# Side-chain edits in a nanobody directed at an SMI1/KNR4 family protein

The target is an SMI1/KNR4 family protein from Archangium, or possibly one domain of it. Its site comprises a short helical stretch and the loops and strands nearby, and the binder is a 122-residue nanobody. All structures here are computer models, and every effect on binding is predicted from them, not measured.

Target sequence: MSVSIEDSYAPLSPRQLEEAESRLAIELPQEYRAFLLAHNGGRPSPDAFQMEGRWEMVDRFLGIHEGEHDNLLDYVKAYAGRLPAELLPIAHDAFGNLICLAVRGPEHGGVYFWDHEWEAGRGEPPGYDNVTCVAESLDAFLASMSALPDEEDVPA

Starting nanobody: EVQLQASGGGLVQAGGSLRLSCAASGSTSNINFMAWYRQSPGKERELVAKSNGVTSNYADSVKGRFTISNDAAKNTVDLQMNSLKPEDTAVYYCNAELVEISGGSIRFEDVWGQGTQVTVSS

Predicted starting complex, target first:
Amino acid sequence: MSVSIEDSYAPLSPRQLEEAESRLAIELPQEYRAFLLAHNGGRPSPDAFQMEGRWEMVDRFLGIHEGEHDNLLDYVKAYAGRLPAELLPIAHDAFGNLICLAVRGPEHGGVYFWDHEWEAGRGEPPGYDNVTCVAESLDAFLASMSALPDEEDVPA
Amino acid sequence: EVQLQASGGGLVQAGGSLRLSCAASGSTSNINFMAWYRQSPGKERELVAKSNGVTSNYADSVKGRFTISNDAAKNTVDLQMNSLKPEDTAVYYCNAELVEISGGSIRFEDVWGQGTQVTVSS
């Protein structure tokens, strides 16, 4: 089943997306441009994915808008120098971790999980020790998403 | 609370050099970038250079002449200004950008130091 996106921010025009790309000084991968034009951020449903044998969840995809929540340009600004230069944050979980898209280099288009618990020290260059590949493309990532297994309580 | 202590500045002949220094104290863990801005009479304050110890950005008018050095461990930022021109005359301000990330919300705040005058004579 395809992933649906709920509570997206106001729809983007192609012109608004071009303005955002100019501010970021980045040419976004075509899959991500298409995603943003279809869904300007929001909550995925289903929202879970597997990584290295464990379940992780996306809380919200980032959007382009003027507010303080889930704001793509604000995230790029706040995490500048904390993420490897090739990675763009595109979503977050509830625990401060990021889902990122590679926008430069040979891994262009791949989707990565950035674990905040293992972030490099302040003032140290960011590395890849806390980064895990979770999909080869955004479309592959979305196709991999599912609900968490449902564990019912045992009746008394 | 973050406080900024700036030093340096003064009068120099065109083609000369100056070094500005700024140190941050207090609750410095939330510092995202440290920067130098300048303001000439009758003009708006403008960014000169900023750095977080990993990346640095410069205004086009100073590229190749000015160098920002950020020491994140000491929370200091210095601005080495070479090949100074009369148009570099301004009051220079040290700035720290603070960032707070909570529940998907991001809030930015600026802290400013005292201005220091740089005057470049012909």
């Amino acid at each position: 089943m395809s992933v649906s996106i709920e509570d997206s921010y106001a729809p983007l025009s192609p012109r608004q997306l071009e303005e955002a790309e100019s501010r970021l000084a980045i040419e976004l991968p075509q899959e991500y441009r298409a995603f943003l034009l279809a869904h300007n951020g929001g909550r995925p449903s289903p929202d879970a994915f597997q990584m290295e044998g464990r379940w992780e969840m996306v809380d919200r995809f980032l959007g382009i808008h003027e507010g303080e929540h889930d704001n793509l340009l604000d995230y790029v600004k706040a995490y500048a120098g904390r993420l490897p230069a090739e990675l763009l944050p595109i979503a977050h979980d509830a625990f401060g971790n990021l889902i990122c898209l590679a926008v430069r280099g040979p891994e262009h288009g791949g989707v990565y999980f950035w674990d905040h618990e293992w972030e490099a020290g302040r003032g140290e260059p960011p590395g890849y020790d806390n980064v895990t590949c979770v999909a080869e493309s955004l479309d592959a990532f979305l196709a991999s998403m599912s609900a968490l297994p449902d564990e019912e309580d045992v009746p008394a | 609370e973050v406080q900024l202590q700036a030093s340096g500045g003064g009068l120099v002949q065109a083609g000369g050099s100056l070094r500005l220094s700024c140190a941050a104290s207090g609750s410095t863990s939330n510092i995202n970038f440290m920067a130098w801005y300048r303001q000439s009479p009758g003009k708006e304050r403008e960014l000169v250079a900023k750095s977080n110890g990993v990346t640095s950005n410069y205004a086009d008018s100073v590229k190749g002449r000015f160098t920002i050095s950020n020491d994140a461990a000491k929370n200091t930022v210095d601005l080495q200004m070479n090949s100074l021109k009369p148009e570099d005359t301004a009051v220079y301000y040290c700035n720290a950008e603070l960032v707070e990330i909570s529940g998907g919300s991001i809030r930015f705040e600026d802290v400013w130091g005292q201005g220091t005058q740089v005057t470049v004579s012909s």

Numbering runs sequentially along each chain and follows no antibody scheme. Initially, the nanobody's CDR3 loop lies against the target from Glu68 to Tyr79, while CDR1 and CDR2 reach the helix end and adjacent loops. Each trial edits the best design so far, called the parent.

## Trial 1: Val54 and Glu97

Valine 54 to leucine is paired with glutamate 97 to serine. Val54, in CDR2, rests on the target's Gly81 and Pro126, and Glu97, in CDR3, forms a salt bridge with its Lys77.

The predicted consequence for complex formation is a large loss, and the parent stays. The variant cannot be placed reliably. Serine lacks the charge to pair with lysine, a plausible cause, although leucine may contribute.

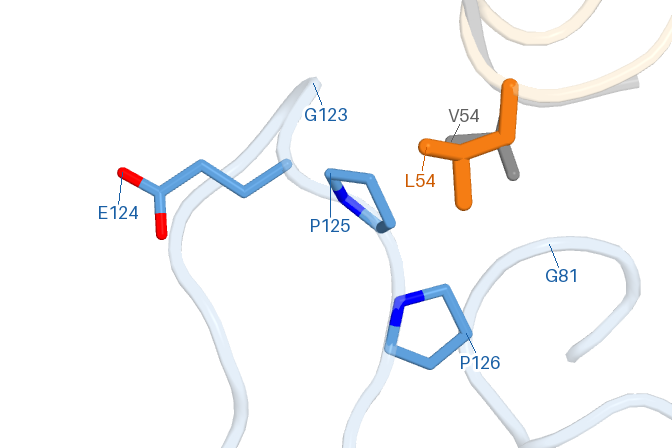
Valine 54 to leucine, overlaid on the parent's pose near target Gly81 and Pro126, with the old side chain gray, the new one orange and target residues blue. Dashes in these pictures mark polar contacts in a single prediction; only those that persist from model to model count as bonds in the text.

## Trial 2: Phe33

Phenylalanine 33 to methionine changes a CDR1 residue that lies against the target's Ala80.

The binder bearing this edit is predicted to outperform the parent and replaces it. Met33 makes no consistent contact with the target, so the contacts leave the gain unexplained.

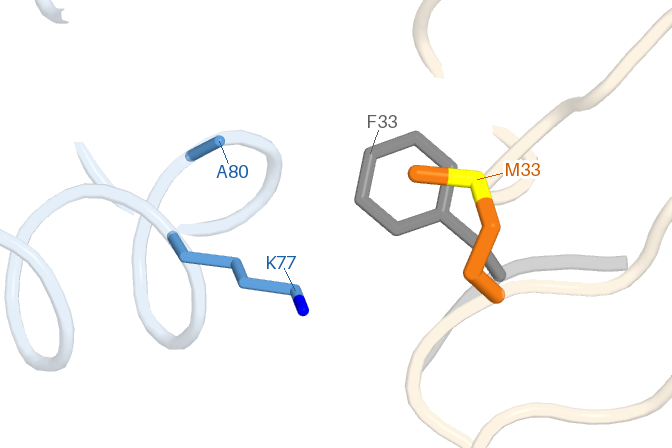
Phenylalanine 33 to methionine, beside target Lys77 and Ala80.

## Trial 3: Gly103 and Ser105

Glycine 103 to proline accompanies serine 105 to histidine in CDR3. Gly103 only grazes the target's His69, while Ser105 packs against it.

The computed binding outlook is positive, and both edits are carried forward. Pro103 meets the target's Ala94 and Phe95, and His105 lies against Glu68 and His69, hydrogen bonding to the glutamate. The binder gives up Val54's contact with target Pro126 and Arg107's salt bridge to target Glu68. Proline may stiffen the loop while covering nonpolar surface, and histidine suits an acidic neighbour, but their contributions cannot be separated.

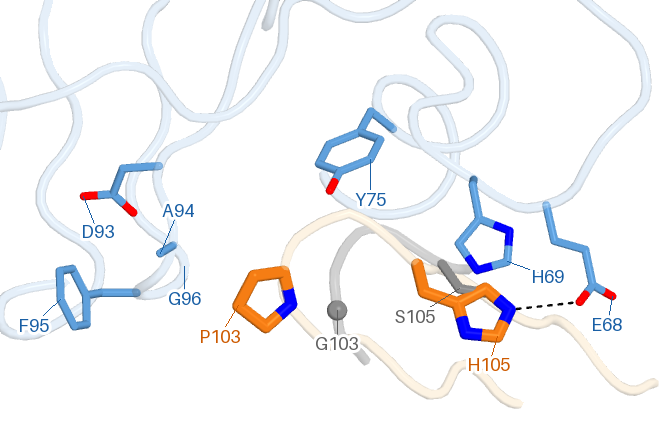
Glycine 103 to proline and serine 105 to histidine, with target Glu68, His69, Ala94 and Phe95.

## Trial 4: Gly104

Glycine 104 to tryptophan alters a CDR3 residue whose backbone hydrogen bonds to the target's Tyr75 and to the backbone of its Asp70.

With this edit, the target is expected to find the binder a much looser partner, so the parent stays. Trp104 exchanges both bonds for a backbone bond to target His69. Binder Pro103 leaves its nonpolar patch and His105 loses its hydrogen bond, although the Val54 and Arg107 interactions lost in trial 3 return. The bulky ring probably displaces the loop.

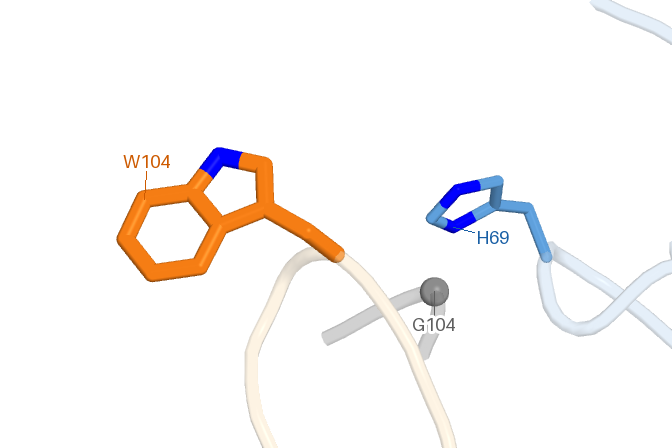
Glycine 104 to tryptophan near target His69, with the parent overlaid on the new pose.

## Trial 5: Arg107

Arginine 107 to histidine changes a CDR3 residue resting against the target's Glu68.

In silico, the edit should leave affinity about the same, and it is not adopted. His107 keeps the contact and adds a hydrogen bond to that glutamate, while binder Val54 slips off target Gly81. Arginine's positive charge appears dispensable here.

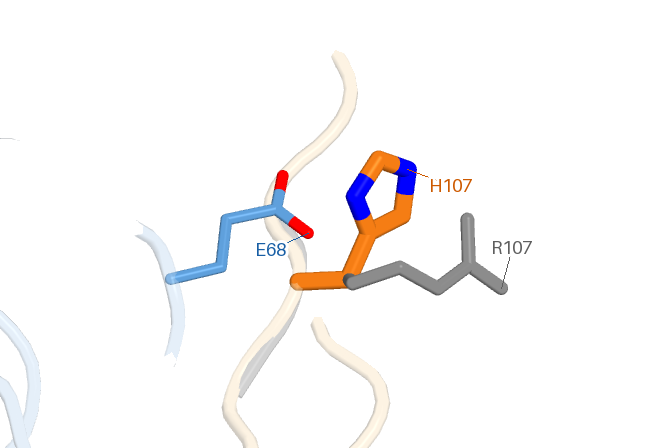
Arginine 107 to histidine, beside target Glu68.

## Trial 6: Pro103 and His105

Proline 103 to tryptophan is combined with histidine 105 to tyrosine. Pro103 covers the target's Ala94 and Phe95, while His105 touches its Glu68 and His69 and hydrogen bonds to the former.

If both are introduced, the predicted verdict for binding is impairment, and the parent stays. Trp103 retains only Ala94, Tyr105 packs without the hydrogen bond, and binder Arg107 leaves target Glu68. The larger rings seem to fit less well, though either could be responsible.

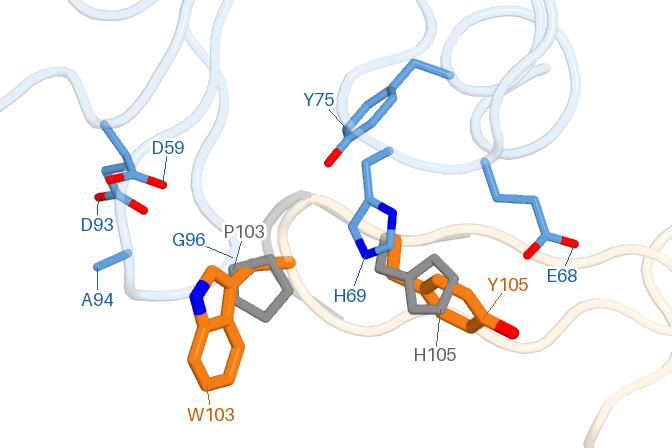
Proline 103 to tryptophan and histidine 105 to tyrosine, with target Glu68, His69 and Ala94.

## Trial 7: Glu97

Glutamate 97 to alanine, made alone, changes the CDR3 partner in the salt bridge to target Lys77.

The modelled effect on complex formation is a large loss, and the edit is discarded. Ala97 has no lasting target contact. Binder Val99 gains contact with target Ala78, but binder Asn52 and Ile106 lose hydrogen bonds and Val54 leaves target Gly81. Together with trial 1, this suggests that the charge pair helps position the whole interface.

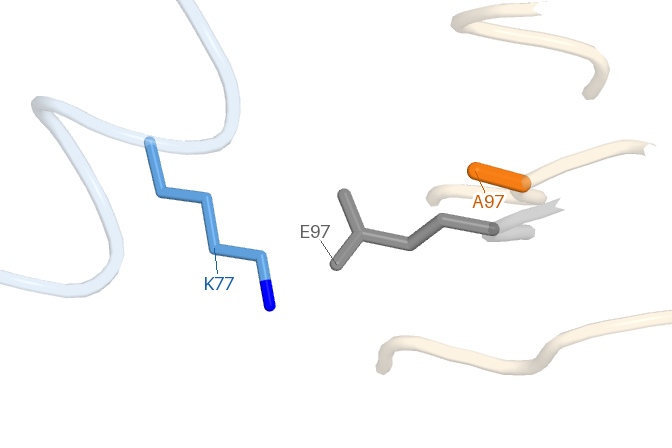
Glutamate 97 to alanine, opposite target Lys77.

## Trial 8: Ile106 and Phe108

Isoleucine 106 to tyrosine comes with phenylalanine 108 to glutamine. Both CDR3 residues lie on the target helix, Ile106 against Asp74, Tyr75 and Ala78, and Phe108 against Asp74, Lys77 and Ala78. Ile106 also shares a backbone hydrogen bond with target Glu68.

This binder is predicted to fall far short of the parent, which stays. No dependable pose emerges. Both edits add polarity, and either could disrupt the nonpolar cover over target Ala78.

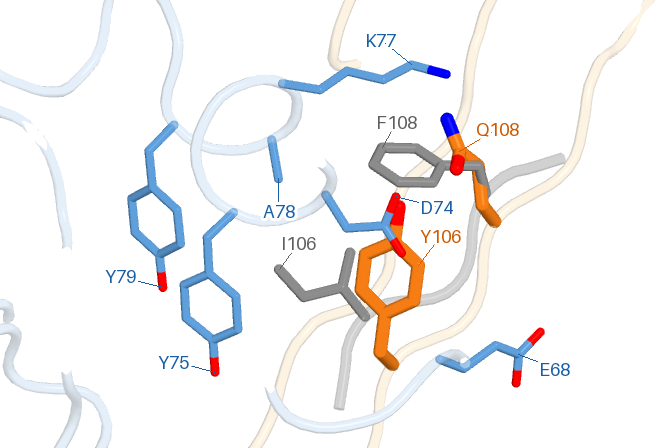
Isoleucine 106 to tyrosine and phenylalanine 108 to glutamine, overlaid on the parent's pose at target Asp74, Tyr75, Lys77 and Ala78.

## Trial 9: Asn52 and Ile106

Asparagine 52 to leucine is paired with isoleucine 106 to glutamate. Asn52, in CDR2, hydrogen bonds to the backbone of target Ala80, and Ile106 sits on the helix.

The predicted outlook for binding is strongly negative, and neither edit is kept. The pose is uncertain. Leucine's side chain cannot hydrogen bond, and glutamate would bring negative charge near the target's Glu68 and Asp74, so either may be at fault.

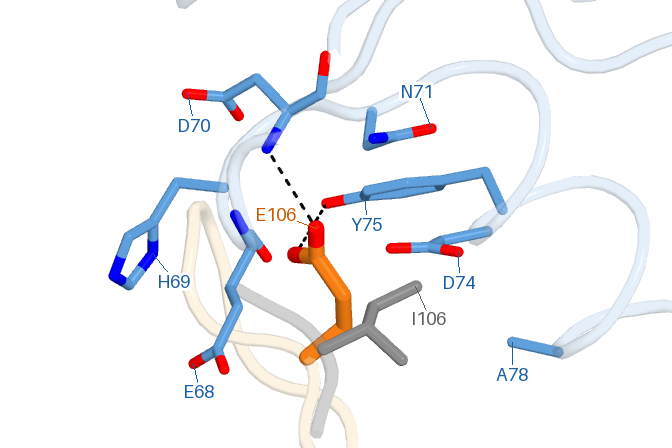
Isoleucine 106 to glutamate, with target Glu68, Asp74, Tyr75 and Ala78.

## Trial 10: Gly104

Glycine 104 to aspartate puts a short acidic side chain where the binder's backbone bonds to target Asp70 and Tyr75.

The target is expected to find this variant a looser partner, and glycine stays. Asp104 keeps the Asp70 bond and touches target His69, but loses the Tyr75 bond. Binder Pro103 leaves target Phe95, and His105 loses its bond to target Glu68, which regains its salt bridge with binder Arg107. Even a modest side chain apparently disturbs the loop.

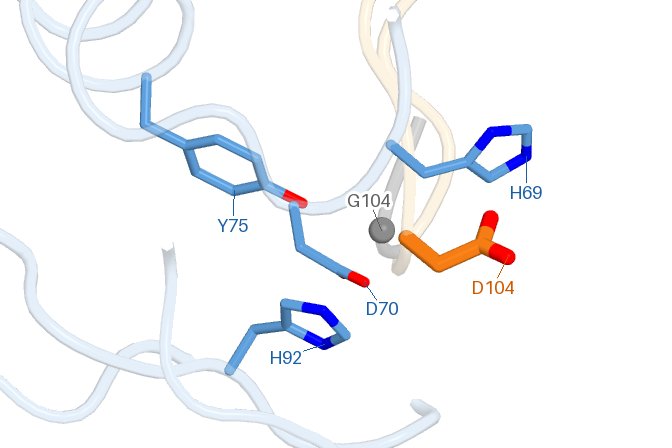
Glycine 104 to aspartate, with target His69, Asp70 and Tyr75.

## Trial 11: Ile31

Isoleucine 31 to arginine changes a CDR1 residue that only brushes the target's Arg122.

In silico, the edit should lower affinity, and it is dropped. Arg31 makes equally little contact. Repulsion between the arginines is possible, but the contacts do not establish a cause.

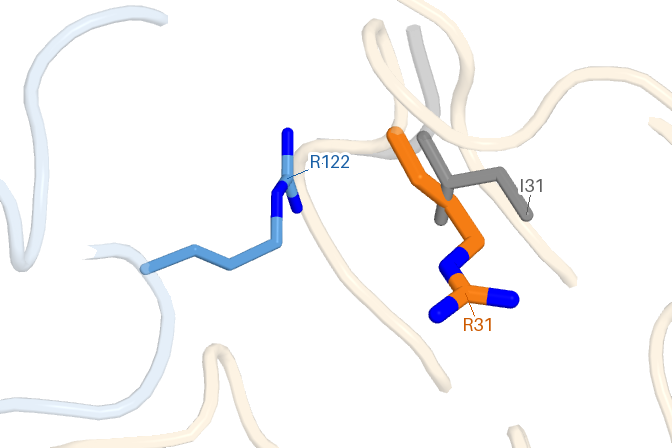
Isoleucine 31 to arginine, near target Arg122.

## Trial 12: Thr55

Threonine 55 to isoleucine alters a CDR2 residue with no persistent target contact.

If it is introduced, the computed verdict for binding is improvement, and the variant becomes the parent. Ile55 packs against the target's Ala80. Longer and wholly nonpolar, isoleucine probably covers the alanine's methyl group better than threonine can.

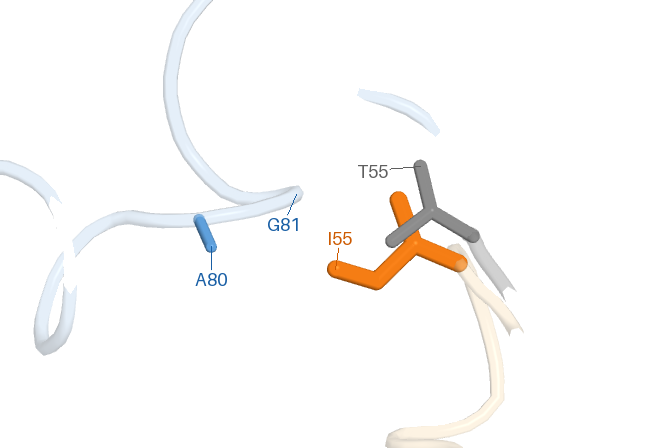
Threonine 55 to isoleucine, beside target Ala80 and Gly81.

## Trial 13: Ile101 and Phe108

Isoleucine 101 to tyrosine accompanies phenylalanine 108 to glycine in CDR3. Ile101 rests on the target's Tyr79, and Phe108 on its Asp74, Lys77 and Ala78.

Complex formation is predicted to suffer a large loss, so the parent stands. The model finds no convincing placement. Glycine removes the ring's packing and tyrosine may crowd target Tyr79, but neither effect is isolated.

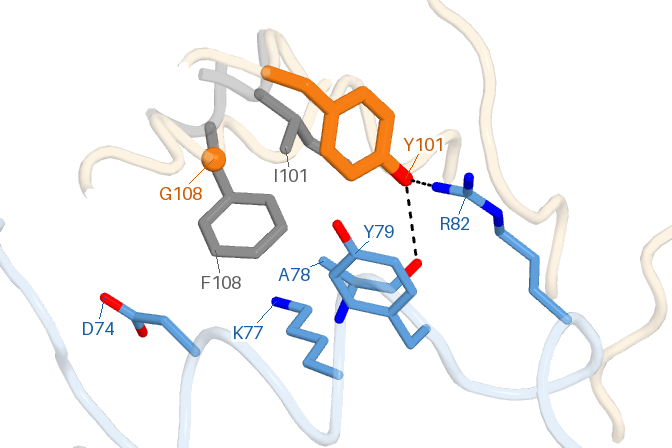
Isoleucine 101 to tyrosine and phenylalanine 108 to glycine, with target Asp74, Lys77, Ala78 and Tyr79.

## Trial 14: Asn32 and Phe108

Asparagine 32 to threonine is combined with phenylalanine 108 to valine. In this parent, Asn32 of CDR1 only skims the target's Lys77 and Ala78, both of which Phe108 packs against.

The binder bearing both edits is predicted to underperform the parent by far and is set aside. Its pose is unresolved. Valine may be too short to replace the ring, though threonine could also matter.

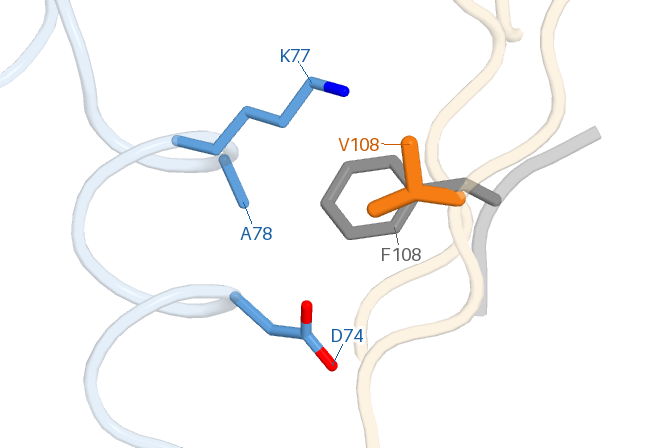
Phenylalanine 108 to valine, with target Asp74, Lys77 and Ala78.

## Trial 15: Ile106

Isoleucine 106 to tyrosine is now made alone, at the residue lying against target Asp74, Tyr75 and Ala78.

The modelled binding outlook is strongly negative, and isoleucine stays. Again there is no trustworthy pose, so this edit alone could account for trial 8. The space probably cannot accommodate a long aromatic side chain.

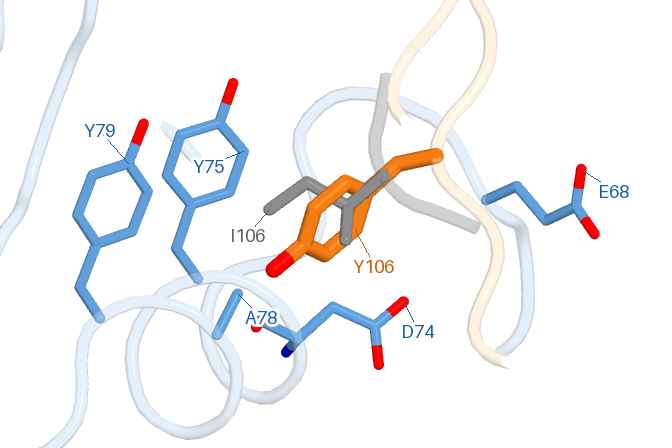
Isoleucine 106 to tyrosine, overlaid on the parent's pose at target Asp74, Tyr75 and Ala78.

## Trial 16: Ile106

Isoleucine 106 to histidine places a smaller ring at the same helix contact, where the binder's backbone bonds to target Glu68.

The target is expected to find this binder a far looser partner, and the parent is retained. His106 touches target Tyr75 and Ala78 but loses Asp74 and the backbone bond. Binder Ile101 leaves target Tyr79, while binder Asn32 gains a bond to the backbone of target Lys77. All the replacements at 106 point toward a need for compact, aliphatic packing.

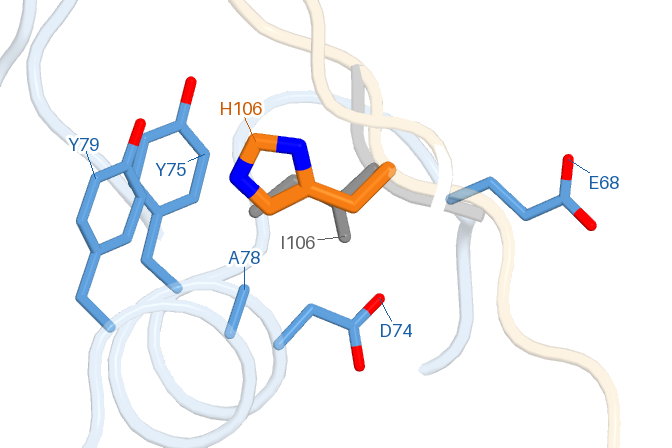
Isoleucine 106 to histidine, with target Glu68, Asp74, Tyr75 and Ala78.

## Trial 17: Gly104

Glycine 104 to phenylalanine adds a nonpolar ring at the backbone contact with target Asp70 and Tyr75.

In silico, affinity should fall sharply, and the edit is not kept. Phe104 reaches the target's Asp59 and His92 and retains the Asp70 bond. Yet, as with tryptophan and aspartate, the Tyr75 bond disappears and binder Pro103 and His105 lose interactions. The loop seems to depend on glycine's small size or backbone freedom.

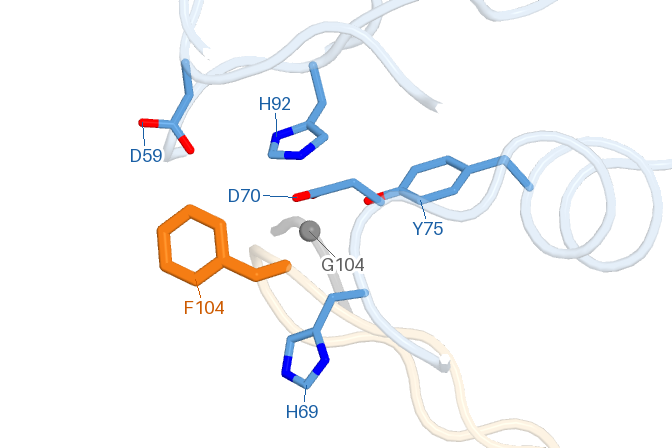
Glycine 104 to phenylalanine, with target Asp59, Asp70, Tyr75 and His92.

## Trial 18: Phe108

Phenylalanine 108 to tyrosine adds a hydroxyl to the ring lying on target Asp74, Lys77 and Ala78.

The predicted verdict for binding is severe impairment, and the parent stays. Tyr108 only grazes those residues, and binder Ile106 loses its backbone bond to target Glu68. Binder Ala72 newly touches target Arg122, and binder Gly104 bonds to target His92, suggesting a shifted pose. The fit apparently leaves little room for added length or polarity.

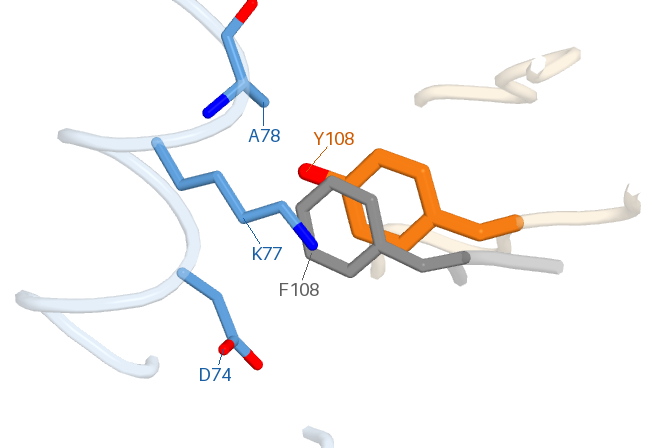
Phenylalanine 108 to tyrosine, with target Asp74, Lys77 and Ala78.

## The resulting design

The best design is that of trial 12, carrying Met33, Ile55, Pro103 and His105. It is predicted to bind far better than the starting nanobody, with a confidently modelled interface.

Final nanobody: EVQLQASGGGLVQAGGSLRLSCAASGSTSNINMMAWYRQSPGKERELVAKSNGVISNYADSVKGRFTISNDAAKNTVDLQMNSLKPEDTAVYYCNAELVEISPGHIRFEDVWGQGTQVTVSS

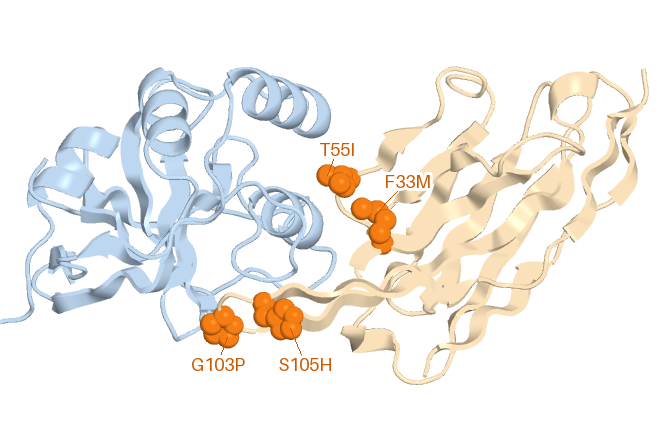
The final complex, with the target pale blue, the binder pale orange and side chains that differ from the start as orange spheres.

## What the target asks of a binder

The predictions favor a closely fitted CDR3. Against the target helix, they call for an acidic Glu97 opposite Lys77, a compact aliphatic Ile106 and a nonpolar aromatic Phe108. Gly104 lets the backbone bond to target Asp70 and Tyr75. Around it, Pro103 and His105 are favored as a pair, the first covering target Ala94 and Phe95 and the second bonding to target Glu68. Position 107 accepts arginine or histidine.

Outside CDR3, the predictions favor methionine over phenylalanine at 33 and a nonpolar Ile55 against target Ala80. Binder Asn52, Val54 and Ile101 also contact the target, but are edited only in combination, so their requirements remain uncertain.

The changes to avoid, on these predictions, are removing the charge at 97, adding a side chain at 104, placing rings or polar groups at 106, and substituting even tyrosine at 108. Arginine at 31 is also disfavored, as are tryptophan at 103 and tyrosine at 105 together.